Reshaping a minibinder against shikimate kinase

The starting design was a 70-residue minibinder that rested mainly its first and third helices against its target, a shikimate kinase from Bacillota. All structures and binding outcomes described here were predicted by computer, and none was measured.

Target sequence: MLIALIGDSCTGKSSIAEQLRSSMAATVFSGKDYLRLAKDETTAAALFKEQLAAAVAGGAIVYVISEPEQLDLLPKGALRVLVTASLETIQRRFTERMHGTLPAPVADMLKRKHGRFEAGEYALRIDTDQMSAAEACSRILSISLQDKAE

Starting binder sequence: SSKESKKSAEEALKQFLRPLQNLEDKSKKDGSSKDSEKIKKLIKQIERYIRKYRKGSPEDVFSAILEFFD

Co-folded model of the target and the binder:
């Protein structure tokens, strides 16, 4: 099983990924973590694509994606989950993580990047303004089990 | 202007140094060596940008910070 959690930074993807790791014994990759698979970046990407393809057929991988170019690493058969939050919530979560720090260039970047993934096709759309990480995890697992129907 | 934009970006990046240093120390105490190493690299990227007016835009450094907070 391959689950892709796709969305802007600070939407709560990491909290959902941790719930999935605990529930499924899944291996979690975020962003460019796959570069640790090899010294050469091209080799690391190729190895990662092979692991993702294998996870579609069996095993359990969760890949957390915040940049559009990372979508190109996904094989067919990945369960694509959009994770959203309002811009106000994203900026508040960032500020809380940085103990009250939200510099104007960062706030502007978050605004410019907001909503970049919304036009895609997804099996599930999660709004973390409305839904907890635990509830999101349950919804994802429920959809994953439906694929087992004969 | 271009000078004013670069000064503003430098000042914004400097604001991250203390919070990131505190997070690095906390990650070491918590035994999270992967997180502490990522934070250490971010601090070095910020310091290089500030010290040498570096290749790449300040937006690349801000993006690296945001990816850490996924």
């Amino acid at each position: 099983m391959l689950i892709a959690l796709i969305g802007d930074s600070c939407t709560g993807k990491s909290s959902i990924a941790e719930q999935l790791r605990s529930s499924m014994a899944a291996t979690v990759f975020s962003g460019k973590d796959y570069l640790r698979l090899a010294k050469d970046e091209t080799t690391a990407a190729a190895l990662f694509k092979e692991q993702l393809a294998a996870a579609v057929a069996g095993g359990a991988i969760v890949y957390v994606i915040s940049e559009p170019e990372q979508l190109d690493l996904l094989p067919k058969g990945a369960l694509r989950v959009l994770v959203t939050a309002s811009l106000e919530t994203i900026q508040r979560r960032f500020t809380e993580r940085m103990h009250g720090t939200l510099p104007a260039p960062v706030a502007d970047m978050l605004k410019r990047k907001h909503g970049r993934f919304e036009a895609g096709e997804y099996a599930l759309r999660i709004d973390t303004d409305q839904m907890s990480a635990a509830e999101a995890c349950s919804r994802i697992l429920s959809i994953s089990l439906q694929d087992k129907a004969e | 202007s271009s000078k004013e934009s670069k000064k503003s970006a430098e000042e914004a990046l400097k604001q991250f140094l203390r919070p990131l240093q505190n997070l690095e120390d906390k990650s070491k105490k918590d035994g999270s060596s992967k997180d502490s190493e990522k934070i250490k690299k971010l601090i070095k990227q910020i310091e290089r940008y500030i010290r040498k007016y570096r290749k790449g835009s300040p937006e690349d450094v801000f993006s690296a910070i945001l990816e850490f907070f996924d």

Binder residues Ala12, Gln15, Phe16, Pro19 and Leu20 in helix 1, with Phe62, Ile65, Leu66 and Phe69 in helix 3, covered a largely nonpolar target surface running from Phe94 to Leu110. Helix 2 brought lysines near the target's Asp33 and Arg36, while the binder's terminal Asp70 formed a salt bridge with target Lys13.

Round 1 set Phe62→Asn against the starting baseline, and the predicted advantage went to the baseline. The ring had lain against target Pro105, Val106 and Met109, whereas the variant could not be placed reliably. A small polar amide probably made a poor cover for this nonpolar patch.

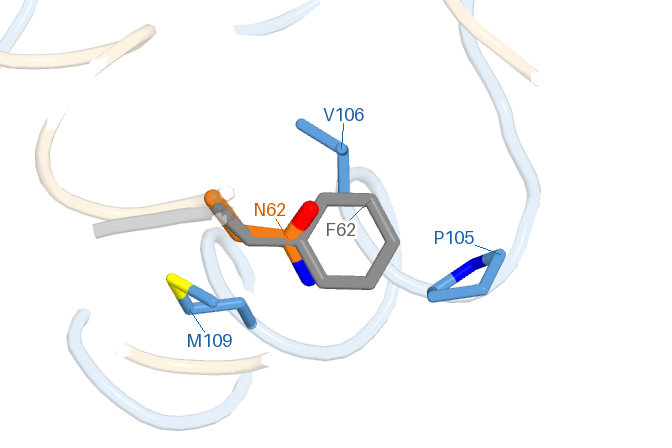
Phe62→Asn, with the old side chain in gray, the new one in orange, and target Pro105, Val106 and Met109 in blue. In every panel, a dashed line is a polar contact in that particular model; only those that persist from model to model count as bonds in the text.

In round 2, Lys34→Asp left an equally good binder in the predictions. The helix 2 lysine had sat near the like charge of target Arg36. Aspartate found no steady partner, although binder Glu67 gained a hydrogen bond to the backbone of target Lys32. The baseline stayed, as it did after every tie or loss.

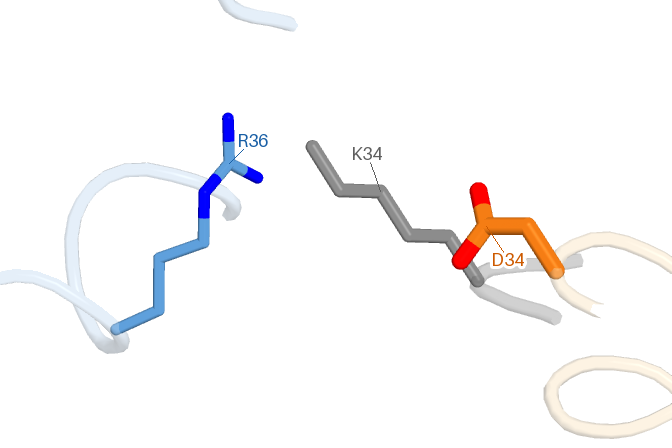
Lys34→Asp beside target Arg36.

With Lys34→Glu installed in round 3, the binder was predicted to be equivalent. The longer acid only grazed target Arg36, which suggested that the original repulsion had cost little.

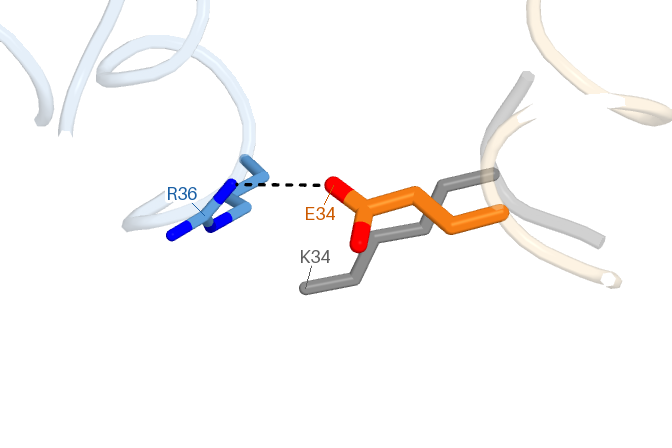
Lys34→Glu beside target Arg36.

Round 4 gave reason to expect that Glu59→Lys made binding neither stronger nor weaker. This helix 3 glutamate had touched target Met109 and formed a salt bridge with Arg112, and lysine kept neither contact. Salt bridges often contribute little when water competes for both charges.

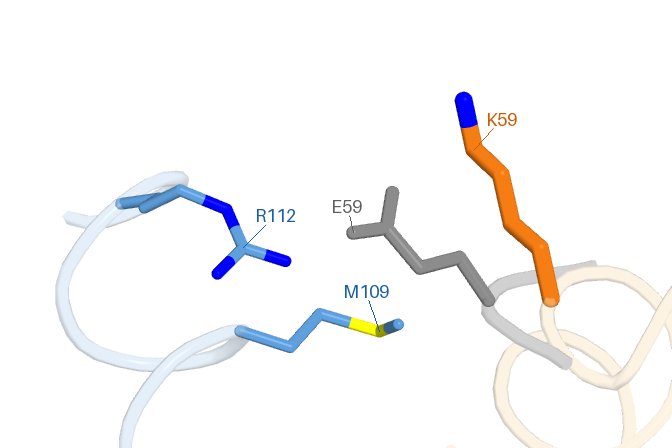
Glu59→Lys near target Met109 and Arg112.

The Lys38→Asn + Phe62→Met change of round 5 was neutral for modelled binding. In helix 2, Asn38 gave up the salt bridge to target Asp33 and only brushed Arg36. Met62 still covered target Pro105, Val106 and Met109, hinting that a sizeable nonpolar chain could stand in for the ring.

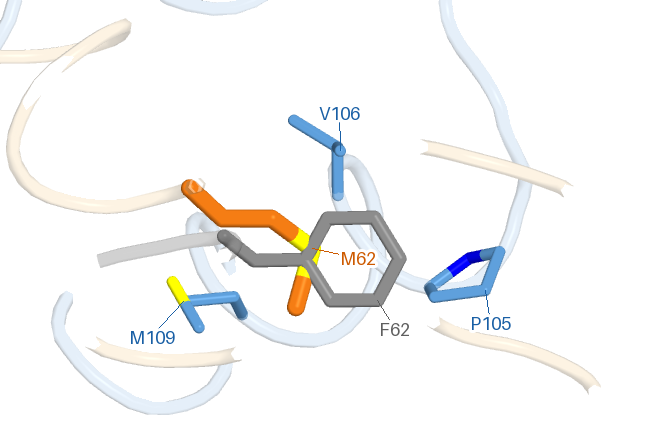
Phe62→Met with target Pro105, Val106 and Met109.

In round 6, the Lys34→Pro variant's predicted affinity seemed the same as the baseline's. Proline removed the charge near target Arg36 and made no lasting contact, while binder Phe69 gained a backbone hydrogen bond to target Arg97. Even a residue that usually strains helices was tolerated here.

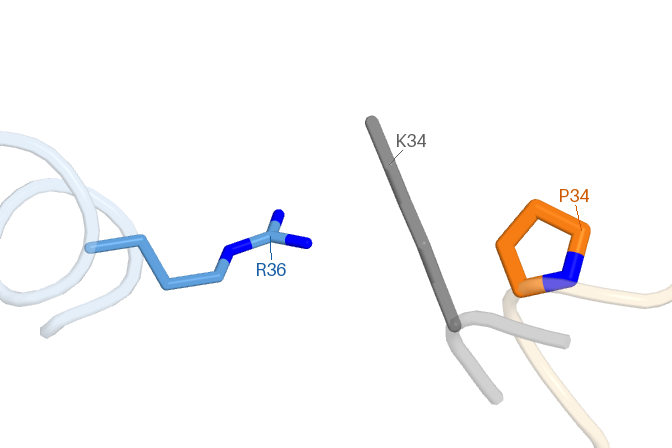
Lys34→Pro beside target Arg36.

Round 7 compared Leu66→Ile with the baseline, and the computed advantage went to the variant, which became the new baseline. Leucine had packed against target Phe94, Met109 and Leu110, with a backbone hydrogen bond to Ser9. In this model isoleucine lacked that bond and exchanged Phe94 for Val106. Branching closer to the backbone may have fitted this part of the target helix better.

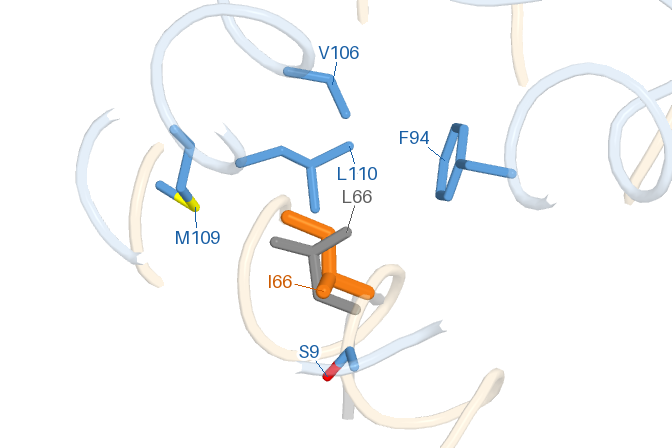
Leu66→Ile among target Ser9, Phe94, Val106, Met109 and Leu110.

In round 8, Lys34→Asp + Asp70→Ala produced a stronger predicted binder, and both substitutions were carried forward. Lys34, by now bridged to target Asp33, gave way to an aspartate without a stable contact. Ala70 lost the hydrogen bonds to target Ser9 and Ser66 but kept a backbone bond to Ser14, and binder Glu67 gained a hydrogen bond to target Gln70. The earlier tie for Lys34→Asp pointed toward alanine, which perhaps avoided the cost of stripping water from an acid, but Asp70→Ala was never tested alone.

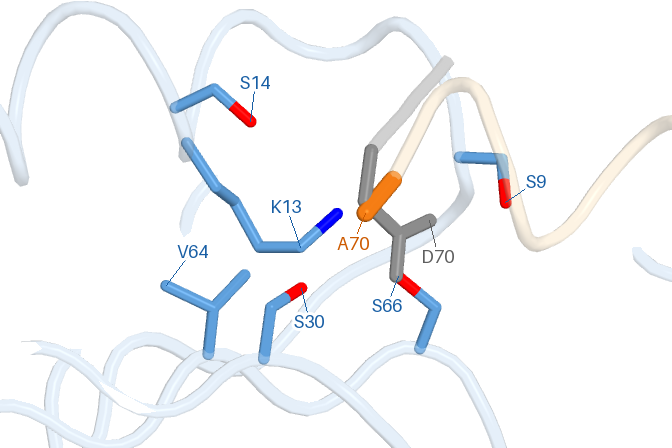
Asp70→Ala near target Ser9, Lys13, Ser14 and Ser66.

With Pro19→Trp + Glu59→Ile installed in round 9, the binder was predicted to be far inferior. Pro19 had rested on target Met98, and Glu59 had engaged Met109 and Arg112, but the variant had no dependable placement. Since position 59 tolerated other replacements, crowding by tryptophan was a plausible, unproven cause.

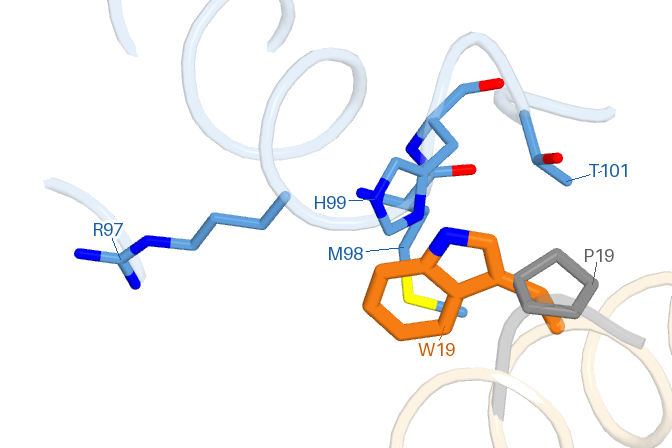
Pro19→Trp laid onto the earlier design's pose, with target Arg97, Met98, His99 and Thr101.

Round 10 gave reason to expect that Phe16→Met strengthened binding, and it joined the baseline. The ring had touched target Phe94, Met98, Thr101, Pro103 and Val106, while methionine kept only Met98, Pro103 and Val106. The contacts alone did not explain the gain, though a flexible chain may have let the surfaces settle together more easily.

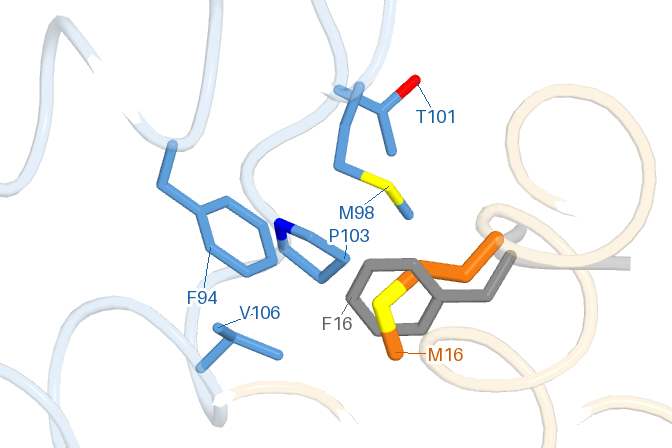
Phe16→Met among target Phe94, Met98, Thr101, Pro103 and Val106.

The Glu67→Arg + Phe69→Leu change of round 11 hurt predicted binding. The binder's Glu67 had been near the like charge of the target's own Glu67. Arginine packed against that residue but lost the hydrogen bond to target Gln70. Leu69 retained the ring's contacts with target Phe94, Arg97 and Met98, though perhaps it filled the space less well. Either substitution could have been responsible.

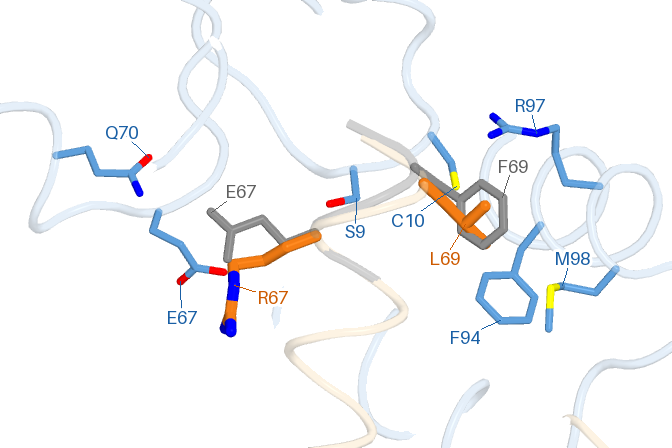
Glu67→Arg + Phe69→Leu with target Glu67, Gln70, Phe94, Arg97 and Met98.

In round 12, the computed affinity of Phe62→Gln + Glu67→Arg appeared far lower than the baseline's. Gln62 reached target Val106 and Met109 but no longer Pro105. Arg67 again traded the bond to target Gln70 for packing on target Glu67, and binder Phe69 lost its backbone bond to target Arg97. The result echoed the polar substitution of round 1, although arginine's share was unknown.

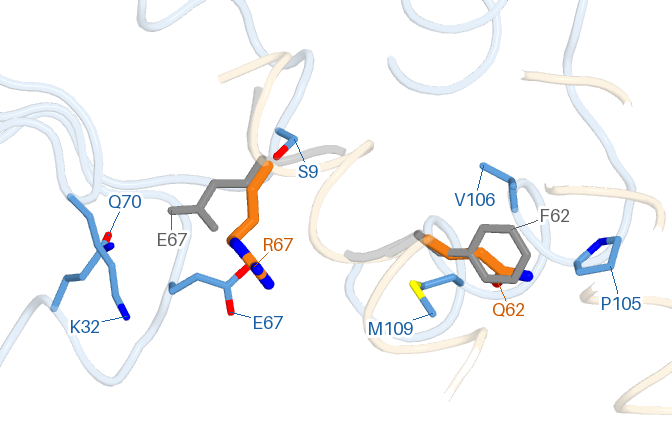
Phe62→Gln + Glu67→Arg with target Glu67, Gln70, Pro105, Val106 and Met109.

Round 13 matched Glu59→Lys + Glu67→Asp against the baseline, and predicted binding was a tie. Lys59 still touched target Met109, without the bridge to Arg112. Asp67 lay against target Glu67 and lost the bond to Gln70. Elsewhere, binder Lys38 approached the like charge of target Arg36, and binder Phe69 lost its backbone bond to target Arg97. None of the lost polar links seemed essential.

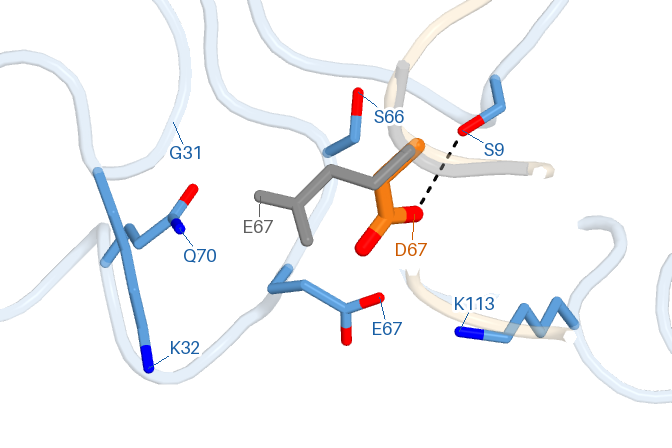
Glu67→Asp near target Lys32, Glu67, Gln70 and Lys113.

In round 14, Glu59→Leu left the modelled binder just as good. Leucine kept the contact with target Met109 and gave up the salt bridge to Arg112, again suggesting that this charge pair was dispensable.

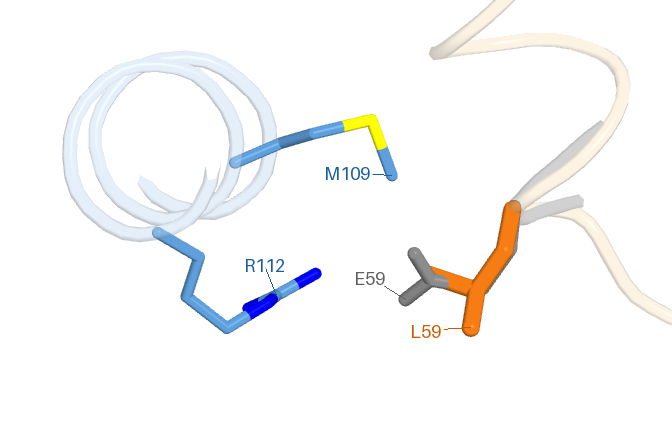
Glu59→Leu near target Met109 and Arg112.

With Met16→Leu + Asp34→Glu installed in round 15, the binder was expected to be equivalent. Leu16 held target Met98 and Pro103 and exchanged Val106 for Phe94. In this baseline Asp34 formed a salt bridge with target Arg36 while lying near Asp33. Glutamate kept the bridge and escaped the like charge, with no evident net benefit.

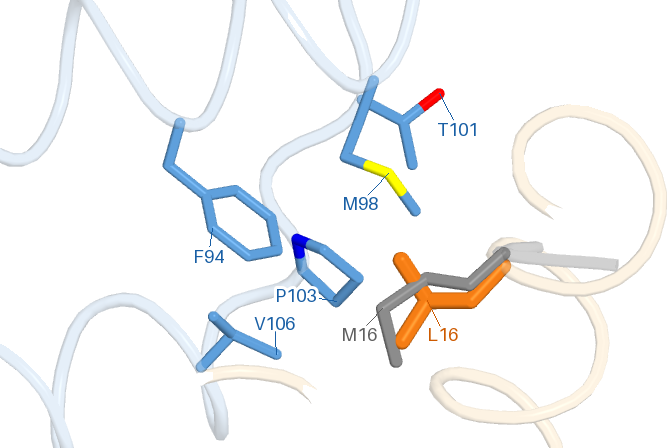
Met16→Leu among target Phe94, Met98, Pro103 and Val106.

Round 16 gave reason to expect that Phe69→Gln weakened binding. Glutamine touched target Cys10, Phe94 and Arg97 and hydrogen bonded to Arg97, but it lost Met98. Binder Met16 also shifted from target Val106 to Phe94. A polar side chain apparently could not replace the ring's broad nonpolar face.

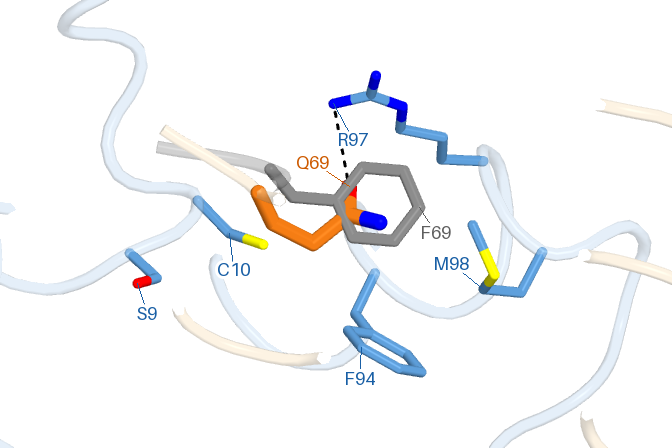
Phe69→Gln with target Cys10, Phe94, Arg97 and Met98.

The Leu23→Ile + Phe69→Leu change of round 17 hurt computed binding. Position 23 in helix 1 only skimmed target Arg97 and Met98 with either side chain. Leu69 still met target Phe94, Arg97 and Met98, but without the backbone bond to Arg97. Every variant lacking Phe69 had fared worse, suggesting a preference for the ring, although leucine was never tried alone.

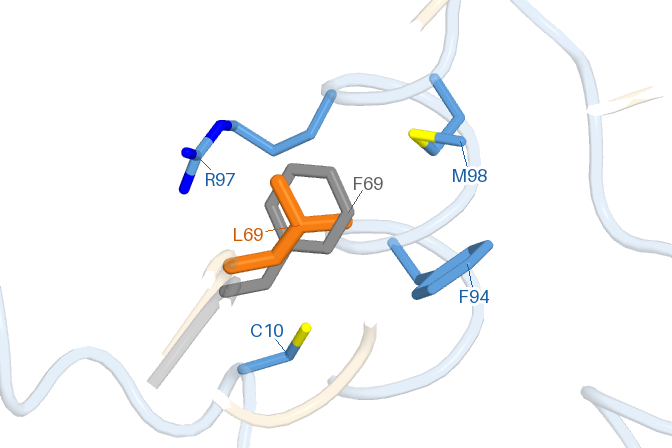
Phe69→Leu with target Cys10, Phe94, Arg97 and Met98.

In round 18, Met16→Leu by itself seemed to match the baseline's predicted affinity. Leucine again swapped target Val106 for Phe94, and binder Phe69 lost its backbone bond to target Arg97. Either aliphatic side chain appeared to suit this site.

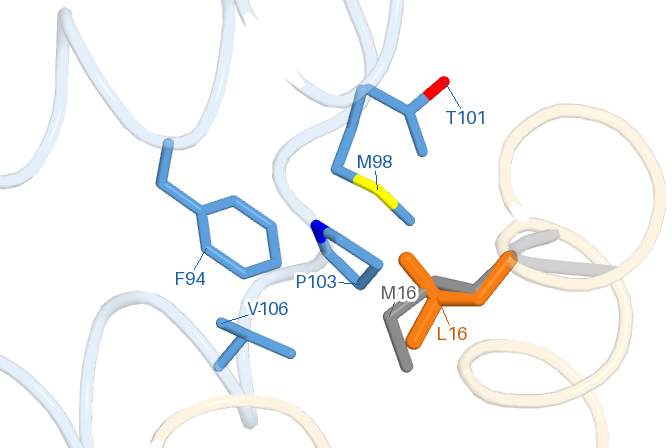
Met16→Leu with target Phe94, Met98, Thr101, Pro103 and Val106.

Round 19 set Gln15→Leu against the baseline, and the prediction was a tie. Both side chains in helix 1 scarcely reached target Thr101 and Pro103, so the added nonpolar surface probably had little to bury itself against.

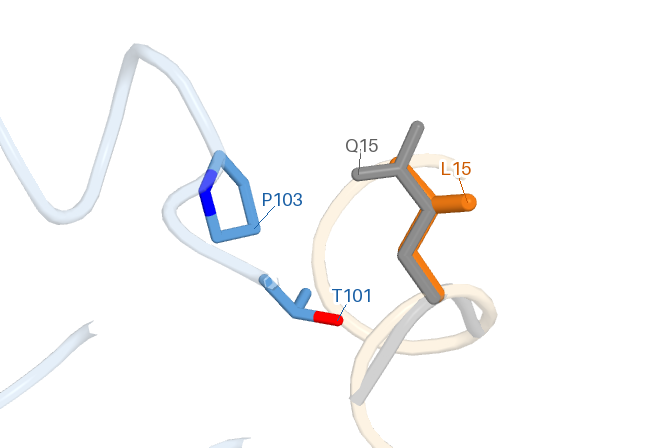
Gln15→Leu near target Thr101 and Pro103.

The best design was the baseline established in round 10, carrying Phe16→Met + Lys34→Asp + Leu66→Ile + Asp70→Ala. It was predicted to bind far better than the starting design, and its interface was modelled with confidence.

Final binder sequence: SSKESKKSAEEALKQMLRPLQNLEDKSKKDGSSDDSEKIKKLIKQIERYIRKYRKGSPEDVFSAIIEFFA

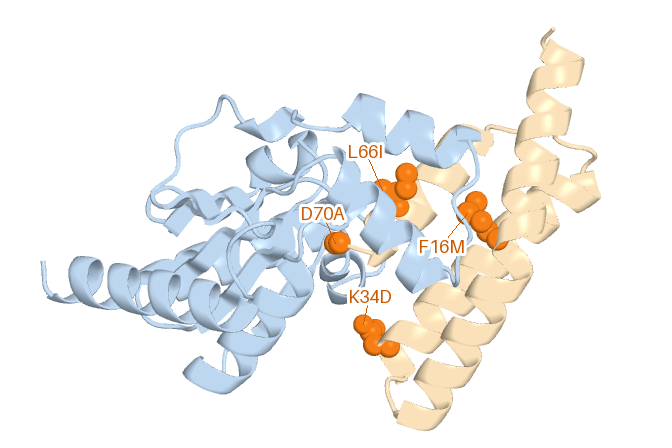
The whole final complex, with the target in pale blue, the binder in pale orange, and side chains that differ from the start as orange spheres.

The predictions favored a binder that fitted nonpolar side chains to target Phe94, Met98, Pro103, Pro105, Val106, Met109 and Leu110. Binder positions 16, 62, 66 and 69 appeared to carry this interface. The preferred residues were methionine or leucine at 16, phenylalanine or possibly methionine at 62, isoleucine at 66 and phenylalanine at 69. Binder Ala12, Pro19, Leu20 and Ile65 completed the packing. At position 70, alanine, introduced together with Asp34, sufficed to make backbone hydrogen bonds to target Lys13 and Ser14.

The predictions argued against polar amides at binder positions 62 and 69. Less certainly, because they appeared only in paired substitutions, they also disfavored tryptophan at 19, arginine at 67 and leucine at 69. Positions 15, 34 and 59 tolerated the single substitutions tried, so the shape of the nonpolar contact seemed to matter more than the charges around its edge.